Biochemist: The target is a capsid cement protein from Eubacterium, possibly a single domain of it: MAKIGISINQSPVVVGVSAADIADGRMKGVKFDTSGKIVICSTAGEAAAGILIVQGDKDVKAGEEVTVQIKDIGYAKAGAAIKAGDLVAVDADGTFKTAAASQFIVGMAVTEAKAAGSVFQIQLIKGGYVPGASA

The starting binder is a nanobody: QVQLVESGGGLVQAGGSLRLSCTASGYTSGALINAWYRQAPGKERELVAAIFENGNIVYADSVKGRFTISRDNTKNTVSLQMDSLKPEDTAVYYCNALIPTELPGAYGRFWGQGTQVTVSS

Predicted structure:
Amino acid sequence: MAKIGISINQSPVVVGVSAADIADGRMKGVKFDTSGKIVICSTAGEAAAGILIVQGDKDVKAGEEVTVQIKDIGYAKAGAAIKAGDLVAVDADGTFKTAAASQFIVGMAVTEAKAAGSVFQIQLIKGGYVPGASA
Amino acid sequence: QVQLVESGGGLVQAGGSLRLSCTASGYTSGALINAWYRQAPGKERELVAAIFENGNIVYADSVKGRFTISRDNTKNTVSLQMDSLKPEDTAVYYCNALIPTELPGAYGRFWGQGTQVTVSS
Repeated sequence: MAKIGISINQSPVVVGVSAADIADGRMKGVKFDTSGKIVICSTAGEAAAGILIVQGDKDVKAGEEVTVQIKDIGYAKAGAAIKAGDLVAVDADGTFKTAAASQFIVGMAVTEAKAAGSVFQIQLIKGGYVPGASA
Repeated sequence: QVQLVESGGGLVQAGGSLRLSCTASGYTSGALINAWYRQAPGKERELVAAIFENGNIVYADSVKGRFTISRDNTKNTVSLQMDSLKPEDTAVYYCNALIPTELPGAYGRFWGQGTQVTVSS
């Protein structure tokens, strides 16, 4: 049985402190706020630090330590259908979607997601934006 | 300007093998992703295999154990060795790369023109 929330040989997780209560945050994109605390991404296409790892379906309380995957292949929750091989960005609720122009590329889908709510595998890559942006 | 050129396609009997090559020309500063996609008539383009900057490799389930992606950075070449070919593998095969652009923080996705692979029963 695979252990959920643990990636074998995954050195590049970081531990952070949640800024707020988070319900249903597992496998969503997160960033650091200006105080260095973890928040779920809330703007479509914004730069994400990584993917929230939460054991089971447990809610996170403000001030709790959480693990964020920042490298390699992880599990992500889709907000829409995604094809394997699509470049992937966050949506406004922290779920993932196919990256549109000027959006931050979090990674590439290595498996498909058939619909919103589906779990898929993502290879996290070096950050950058889809062509069509100046920065 | 970056160009990707595929070669190695053709007609082959079921159970046979082909080796596709994709050579990059123009400005290339190292790809974050090199990948092969394929598109059969009337179907959507699908990922076949990808190799990432960190060396990770992924394959579509339909080709695992039969196809092998490899990369030769000294020749700017990405290859796809296709063994135990099936009629279902018939498609146009495209190489693809995600490469940093001249603009800081921006990446370009580049496609080859495609090479036909036909597997007869």

Where does it sit?

Structural biologist: On a patch of strands and loops. Numbering each chain sequentially, its CDR1 and CDR2 lie around target M108, Q123 and K126, its framework meets target K83 to G85, and CDR3 reaches target L87 and Y129. Every structure and outcome here is predicted, with no binding measurements involved.

Biochemist: Binder N54 in CDR2 hydrogen-bonds to target D72. What does N54L do?

Structural biologist: Predicted binding is about the same, so the starting design remains the reference, our best so far. Leucine finds no lasting contact, suggesting that this hydrogen bond contributes little.

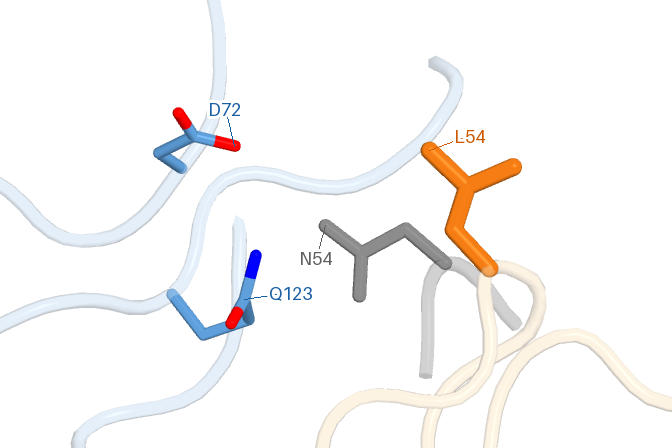
Binder edit N54L, with the old side chain gray, the new one orange, and target D72 and Q123 blue. These views use one predicted model apiece and draw its polar contacts as dashes; the description keeps to bonds found in a majority of the models.

Biochemist: In CDR3, G105 pairs backbone to backbone with target Y129. What about G105H?

Structural biologist: This variant is predicted to bind better and becomes the reference. The backbone bond persists, and binder L32 gains contact with target I125. Histidine adds no contact itself, but being less flexible than glycine, it may steady the loop.

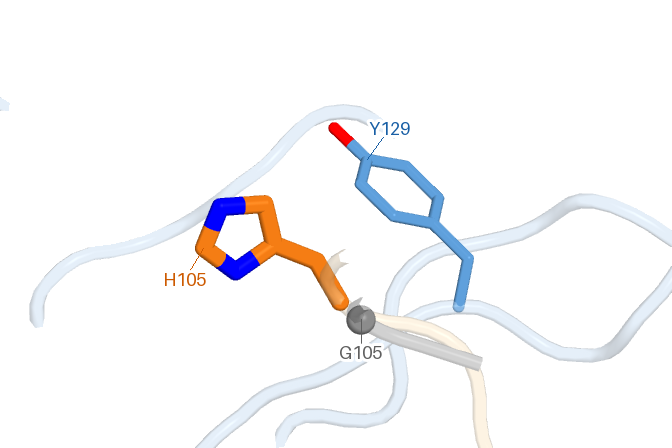
G105H beside target Y129.

Biochemist: Binder Y107 rests on target G127 and G128 and hydrogen-bonds to the backbones of K126 and Y129. How does Y107V fare?

Structural biologist: The modelled interaction gets stronger, and the edit joins the reference. Valine keeps the Y129 bond and touches target G128 and V130, although binder L98 loses packing and R109 loses a hydrogen bond. A smaller aliphatic side chain may fit this target loop more comfortably.

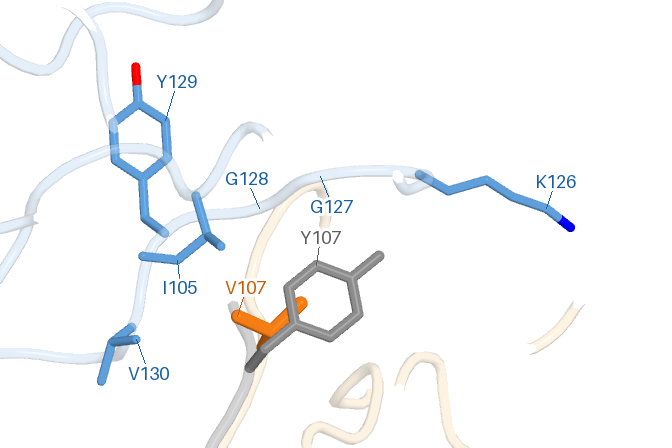
Y107V with target I105 and K126 through V130.

Biochemist: F52 in CDR2 lies against target M108 and Q123. What happens with F52I?

Structural biologist: A large predicted loss. Isoleucine retains Q123 but loses M108, and contacts shift elsewhere. The flat ring probably covers the methionine in a way that isoleucine cannot.

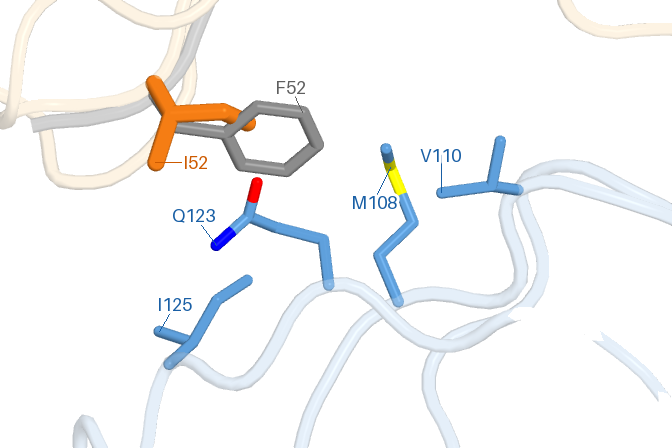
F52I among target M108, V110, Q123 and I125.

Biochemist: Suppose H105G, V107Y and R109F come together. Binder H105 and V107 bond to target Y129, while R109 touches target L87.

Structural biologist: That variant is predicted to bind far worse. The pose changes: both Y129 bonds disappear, Y107 meets target K71, and F109 settles among target L87, I105, M108, I125 and G127. Extra hydrophobic contact apparently fails to replace the backbone pairing, though the edits' effects cannot be separated.

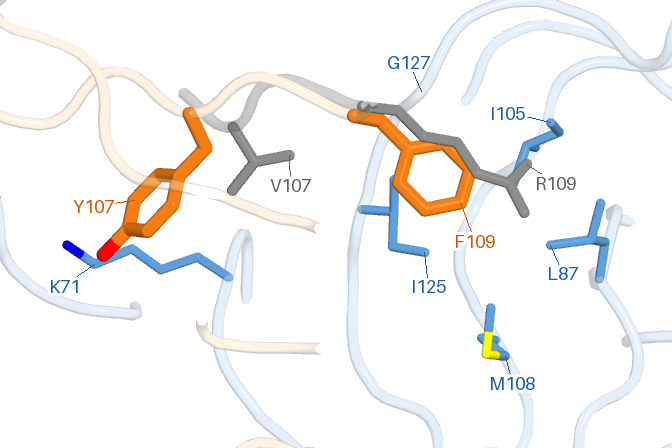
V107Y and R109F near target K71, L87 and M108, with the old binder laid onto the new pose.

Biochemist: And N54Y, N56Y and A106M? The asparagines hydrogen-bond to target D72 and Q123 respectively, and A106 grazes target Y129 and P131.

Structural biologist: The modelled interaction gets weaker. M106 rests against Y129 and P131, and Y56 reaches target I73, but Y54 has no stable partner. Both hydrogen bonds vanish, and losing the one to Q123 may outweigh the added packing.

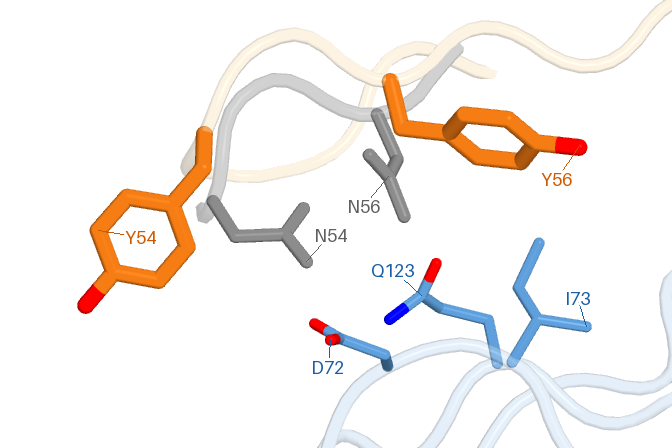
N56Y and N54Y near target D72, I73 and Q123.

Biochemist: What of V58S, L98M and V107N? V58 touches target V110, L98 skims target L87, I105 and I125, and V107 contacts the target's G128 to V130 stretch.

Structural biologist: Together they bring a large predicted loss. S58 still meets V110, M98 sits more closely against its neighbours, and N107 keeps the Y129 bond while trading G128 and V130 for a hydrogen bond to target G127. Putting polar groups against nonpolar surface may be costly, but no single edit can be blamed.

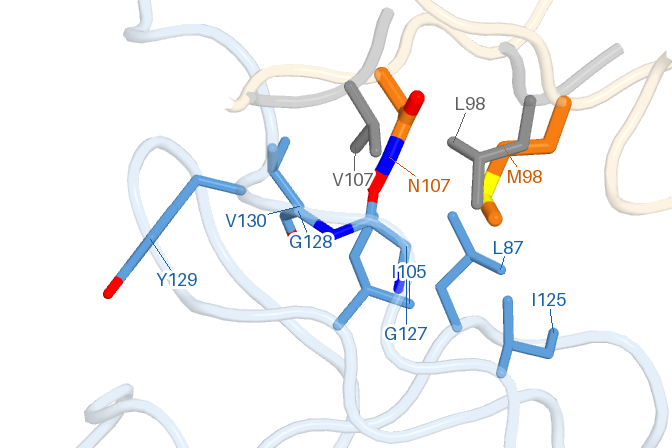
V107N and L98M with target L87, I105, I125 and G127 through V130.

Biochemist: How about V107L alone, where valine touches target G128 and V130?

Structural biologist: There is essentially no predicted change, so the reference keeps valine. Leucine preserves the backbone bond to target Y129 and contacts target I105 and G128. Either aliphatic residue seems to suit the position.

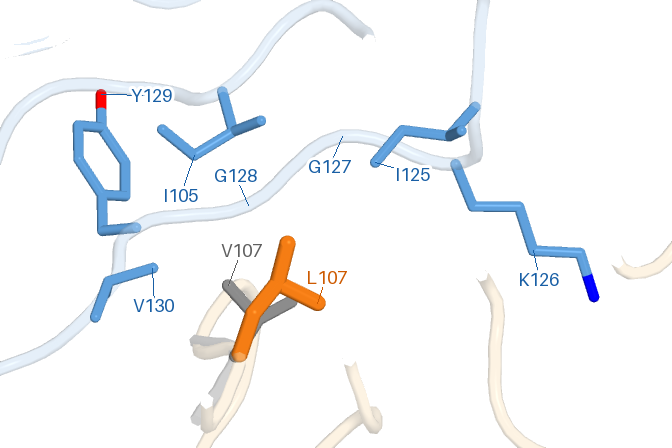
V107L with target I105 and I125 through V130.

Biochemist: Binder N56 hydrogen-bonds to target Q123. What follows from N56I?

Structural biologist: It is predicted to bind worse. Isoleucine only brushes target D72, I73 and Q123, and its side chain cannot hydrogen-bond, so the amide probably does useful work here.

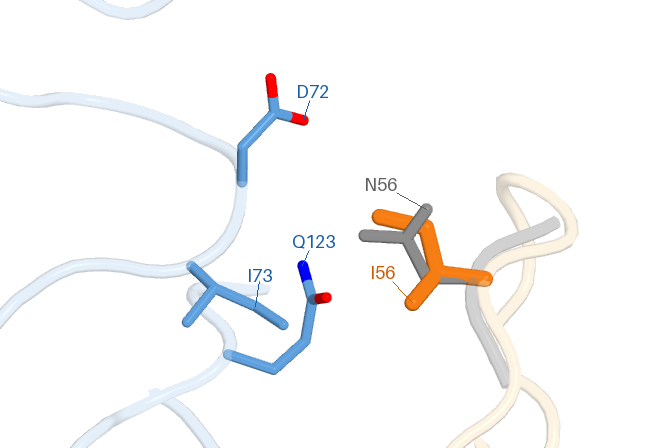
N56I near target D72, I73 and Q123.

Biochemist: What does F52P do, replacing the ring on target M108 and Q123?

Structural biologist: The modelled interaction gets much weaker, and no reliable pose emerges. Proline removes the aromatic surface and may also distort the CDR2 backbone.

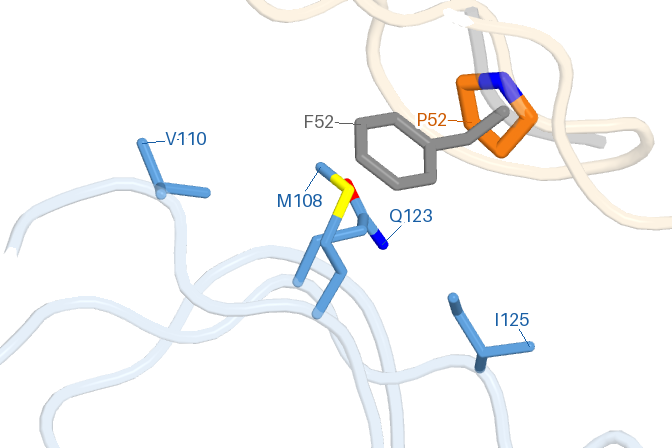
F52P with target M108, V110, Q123 and I125.

Biochemist: Consider F52I, L98G and V107I together. F52 covers target M108, L98 lightly touches target L87, I105 and I125, and V107 meets target G128 and V130.

Structural biologist: The predicted loss is large, with the binder's placement too uncertain to assign contacts. F52I is damaging alone and could suffice, so this says little about the other edits.

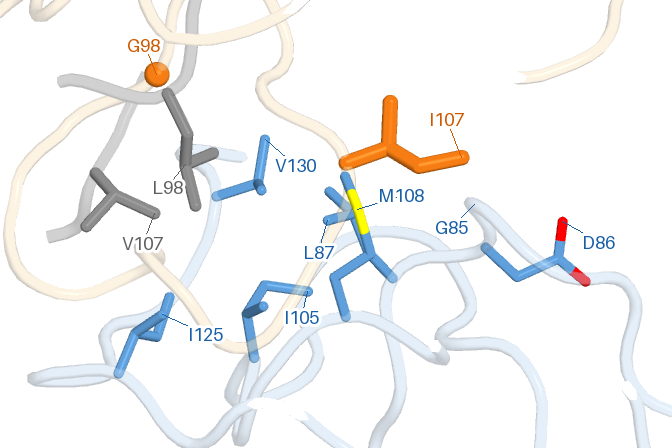
V107I and L98G laid onto the reference pose, near target L87, I105, I125 and V130.

Biochemist: And F52Y, adding a hydroxyl to the ring against target M108 and Q123?

Structural biologist: It is predicted to bind much worse and cannot be placed with confidence. Perhaps the hydroxyl has neither room nor a polar partner.

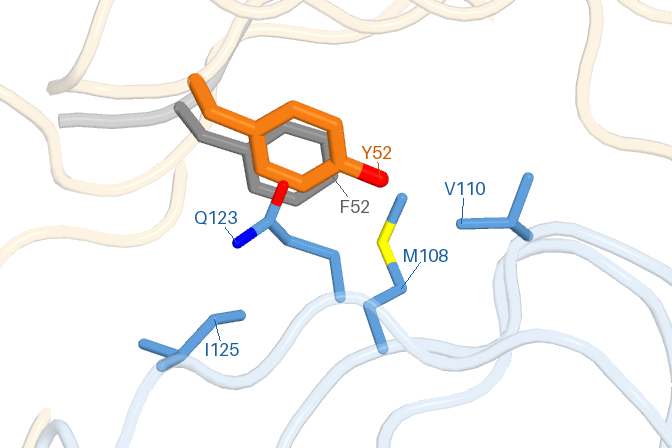
F52Y beside target M108, V110, Q123 and I125.

Biochemist: What about L32A, V58I and G108L? L32 in CDR1 contacts target I125 and K126, V58 contacts target V110, and binder G108 has no regular partner.

Structural biologist: The modelled interaction weakens sharply. A32 loses its contacts, I58 stays on V110, and L108 reaches target P131. Lost leucine packing or lost glycine flexibility could be responsible, but neither is isolated.

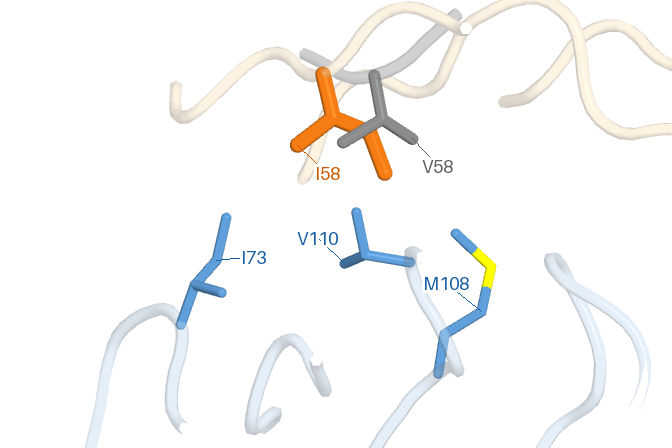
V58I near target I73, M108 and V110.

Biochemist: Binder L98 only just reaches target L87, I105 and I125. How does L98E do?

Structural biologist: Predicted binding is far worse, with no dependable pose. Those neighbours are all hydrophobic, so burying a carboxylate among them is probably expensive, however light the original contact.

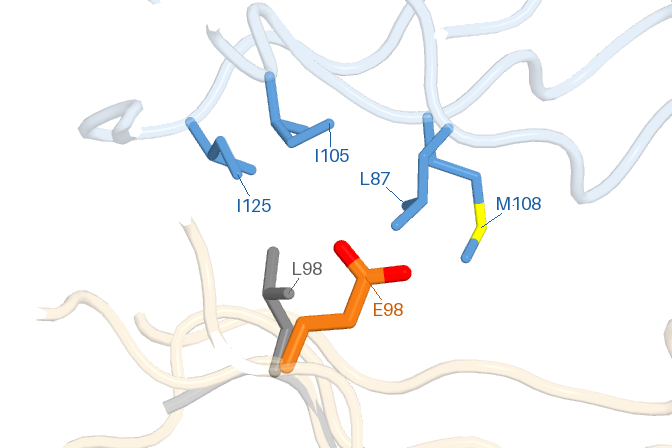
L98E laid onto the reference pose, with target L87, I105, M108 and I125.

Biochemist: What if F52W changes the ring facing target M108 and Q123?

Structural biologist: A large predicted loss follows, and the pose is unresolved. Tryptophan may be too bulky. Alongside the other replacements, this suggests a space closely matched to phenylalanine.

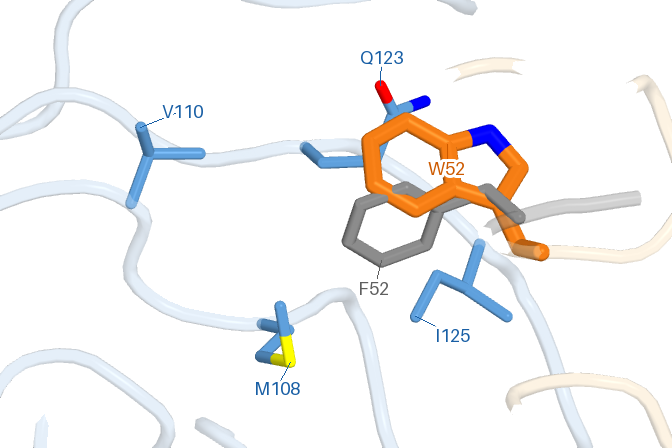
F52W among target M108, V110, Q123 and I125.

Biochemist: Take H105N, A106V and V107E. H105 and V107 pair with the backbone of target Y129, and A106 brushes target Y129 and P131.

Structural biologist: This variant is predicted to bind far worse, and its contacts cannot be read reliably. A charge at the nonpolar position 107 is one plausible cause, though all three edits may contribute.

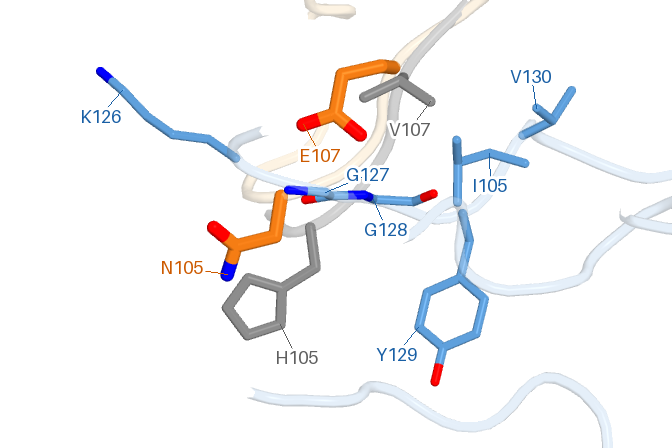
V107E and H105N laid onto the reference pose, near target I105 and K126 through V130.

Biochemist: And E53D, N54D and A106Y? E53 skims target K126, N54 bonds to target D72, and A106 grazes target Y129 and P131.

Structural biologist: That gives a predicted gain and a new reference. Y106 lies against Y129 and P131, while D53 still skims K126. D54 hydrogen-bonds to target Q123, and binder N56 adds a bond to D72, although binder V107 loses target V130. The ring packing and rearranged hydrogen bonds may outweigh the repulsion between D54 and nearby D72, but the credit belongs to the combination.

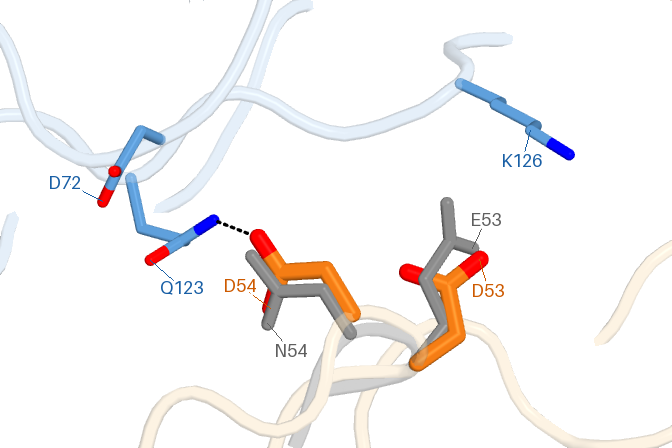
N54D and E53D with target D72, Q123 and K126.

Biochemist: Which design comes out best overall?

Structural biologist: The one carrying E53D, N54D, G105H, A106Y and Y107V: QVQLVESGGGLVQAGGSLRLSCTASGYTSGALINAWYRQAPGKERELVAAIFDDGNIVYADSVKGRFTISRDNTKNTVSLQMDSLKPEDTAVYYCNALIPTELPHYVGRFWGQGTQVTVSS

It is predicted to bind far better than the start, with a confidently modelled interface.

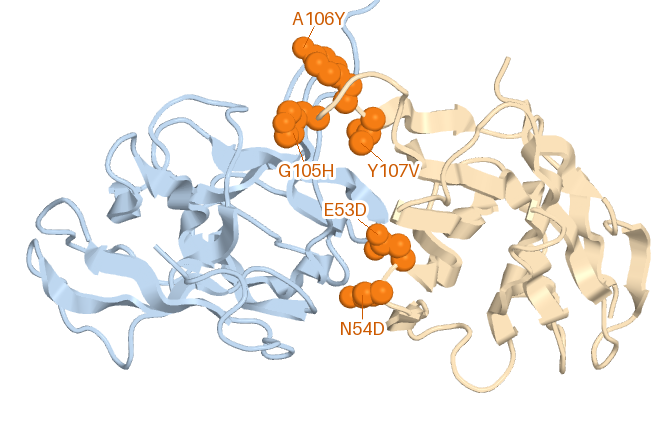
The final complex, with the target pale blue, the binder pale orange and side chains that differ from the start as orange spheres.

Biochemist: So what does this target want from a binder?

Structural biologist: The predictions favor phenylalanine at binder position 52, against target M108 and Q123, with hydrophobic L32, I33 and V58 covering target I125, M108 and V110. Beside them, they favor a hydrogen-bonding asparagine at binder position 56, while 54 is more tolerant.

In CDR3, they favor backbone pairing with target Y129, using histidine at 105 and valine or leucine at 107. Tyrosine at 106 is supported only in combination with the aspartates at 53 and 54. Framework Y37, E44 and L47 hold the target's K83 to G85 loop, though no edit probes them.

They argue against replacing binder F52, even with another aromatic residue, putting a negative charge at 98, or making 56 hydrophobic. More tentatively, they disfavor polar side chains at 107 and trimming L32, which appear only alongside other edits.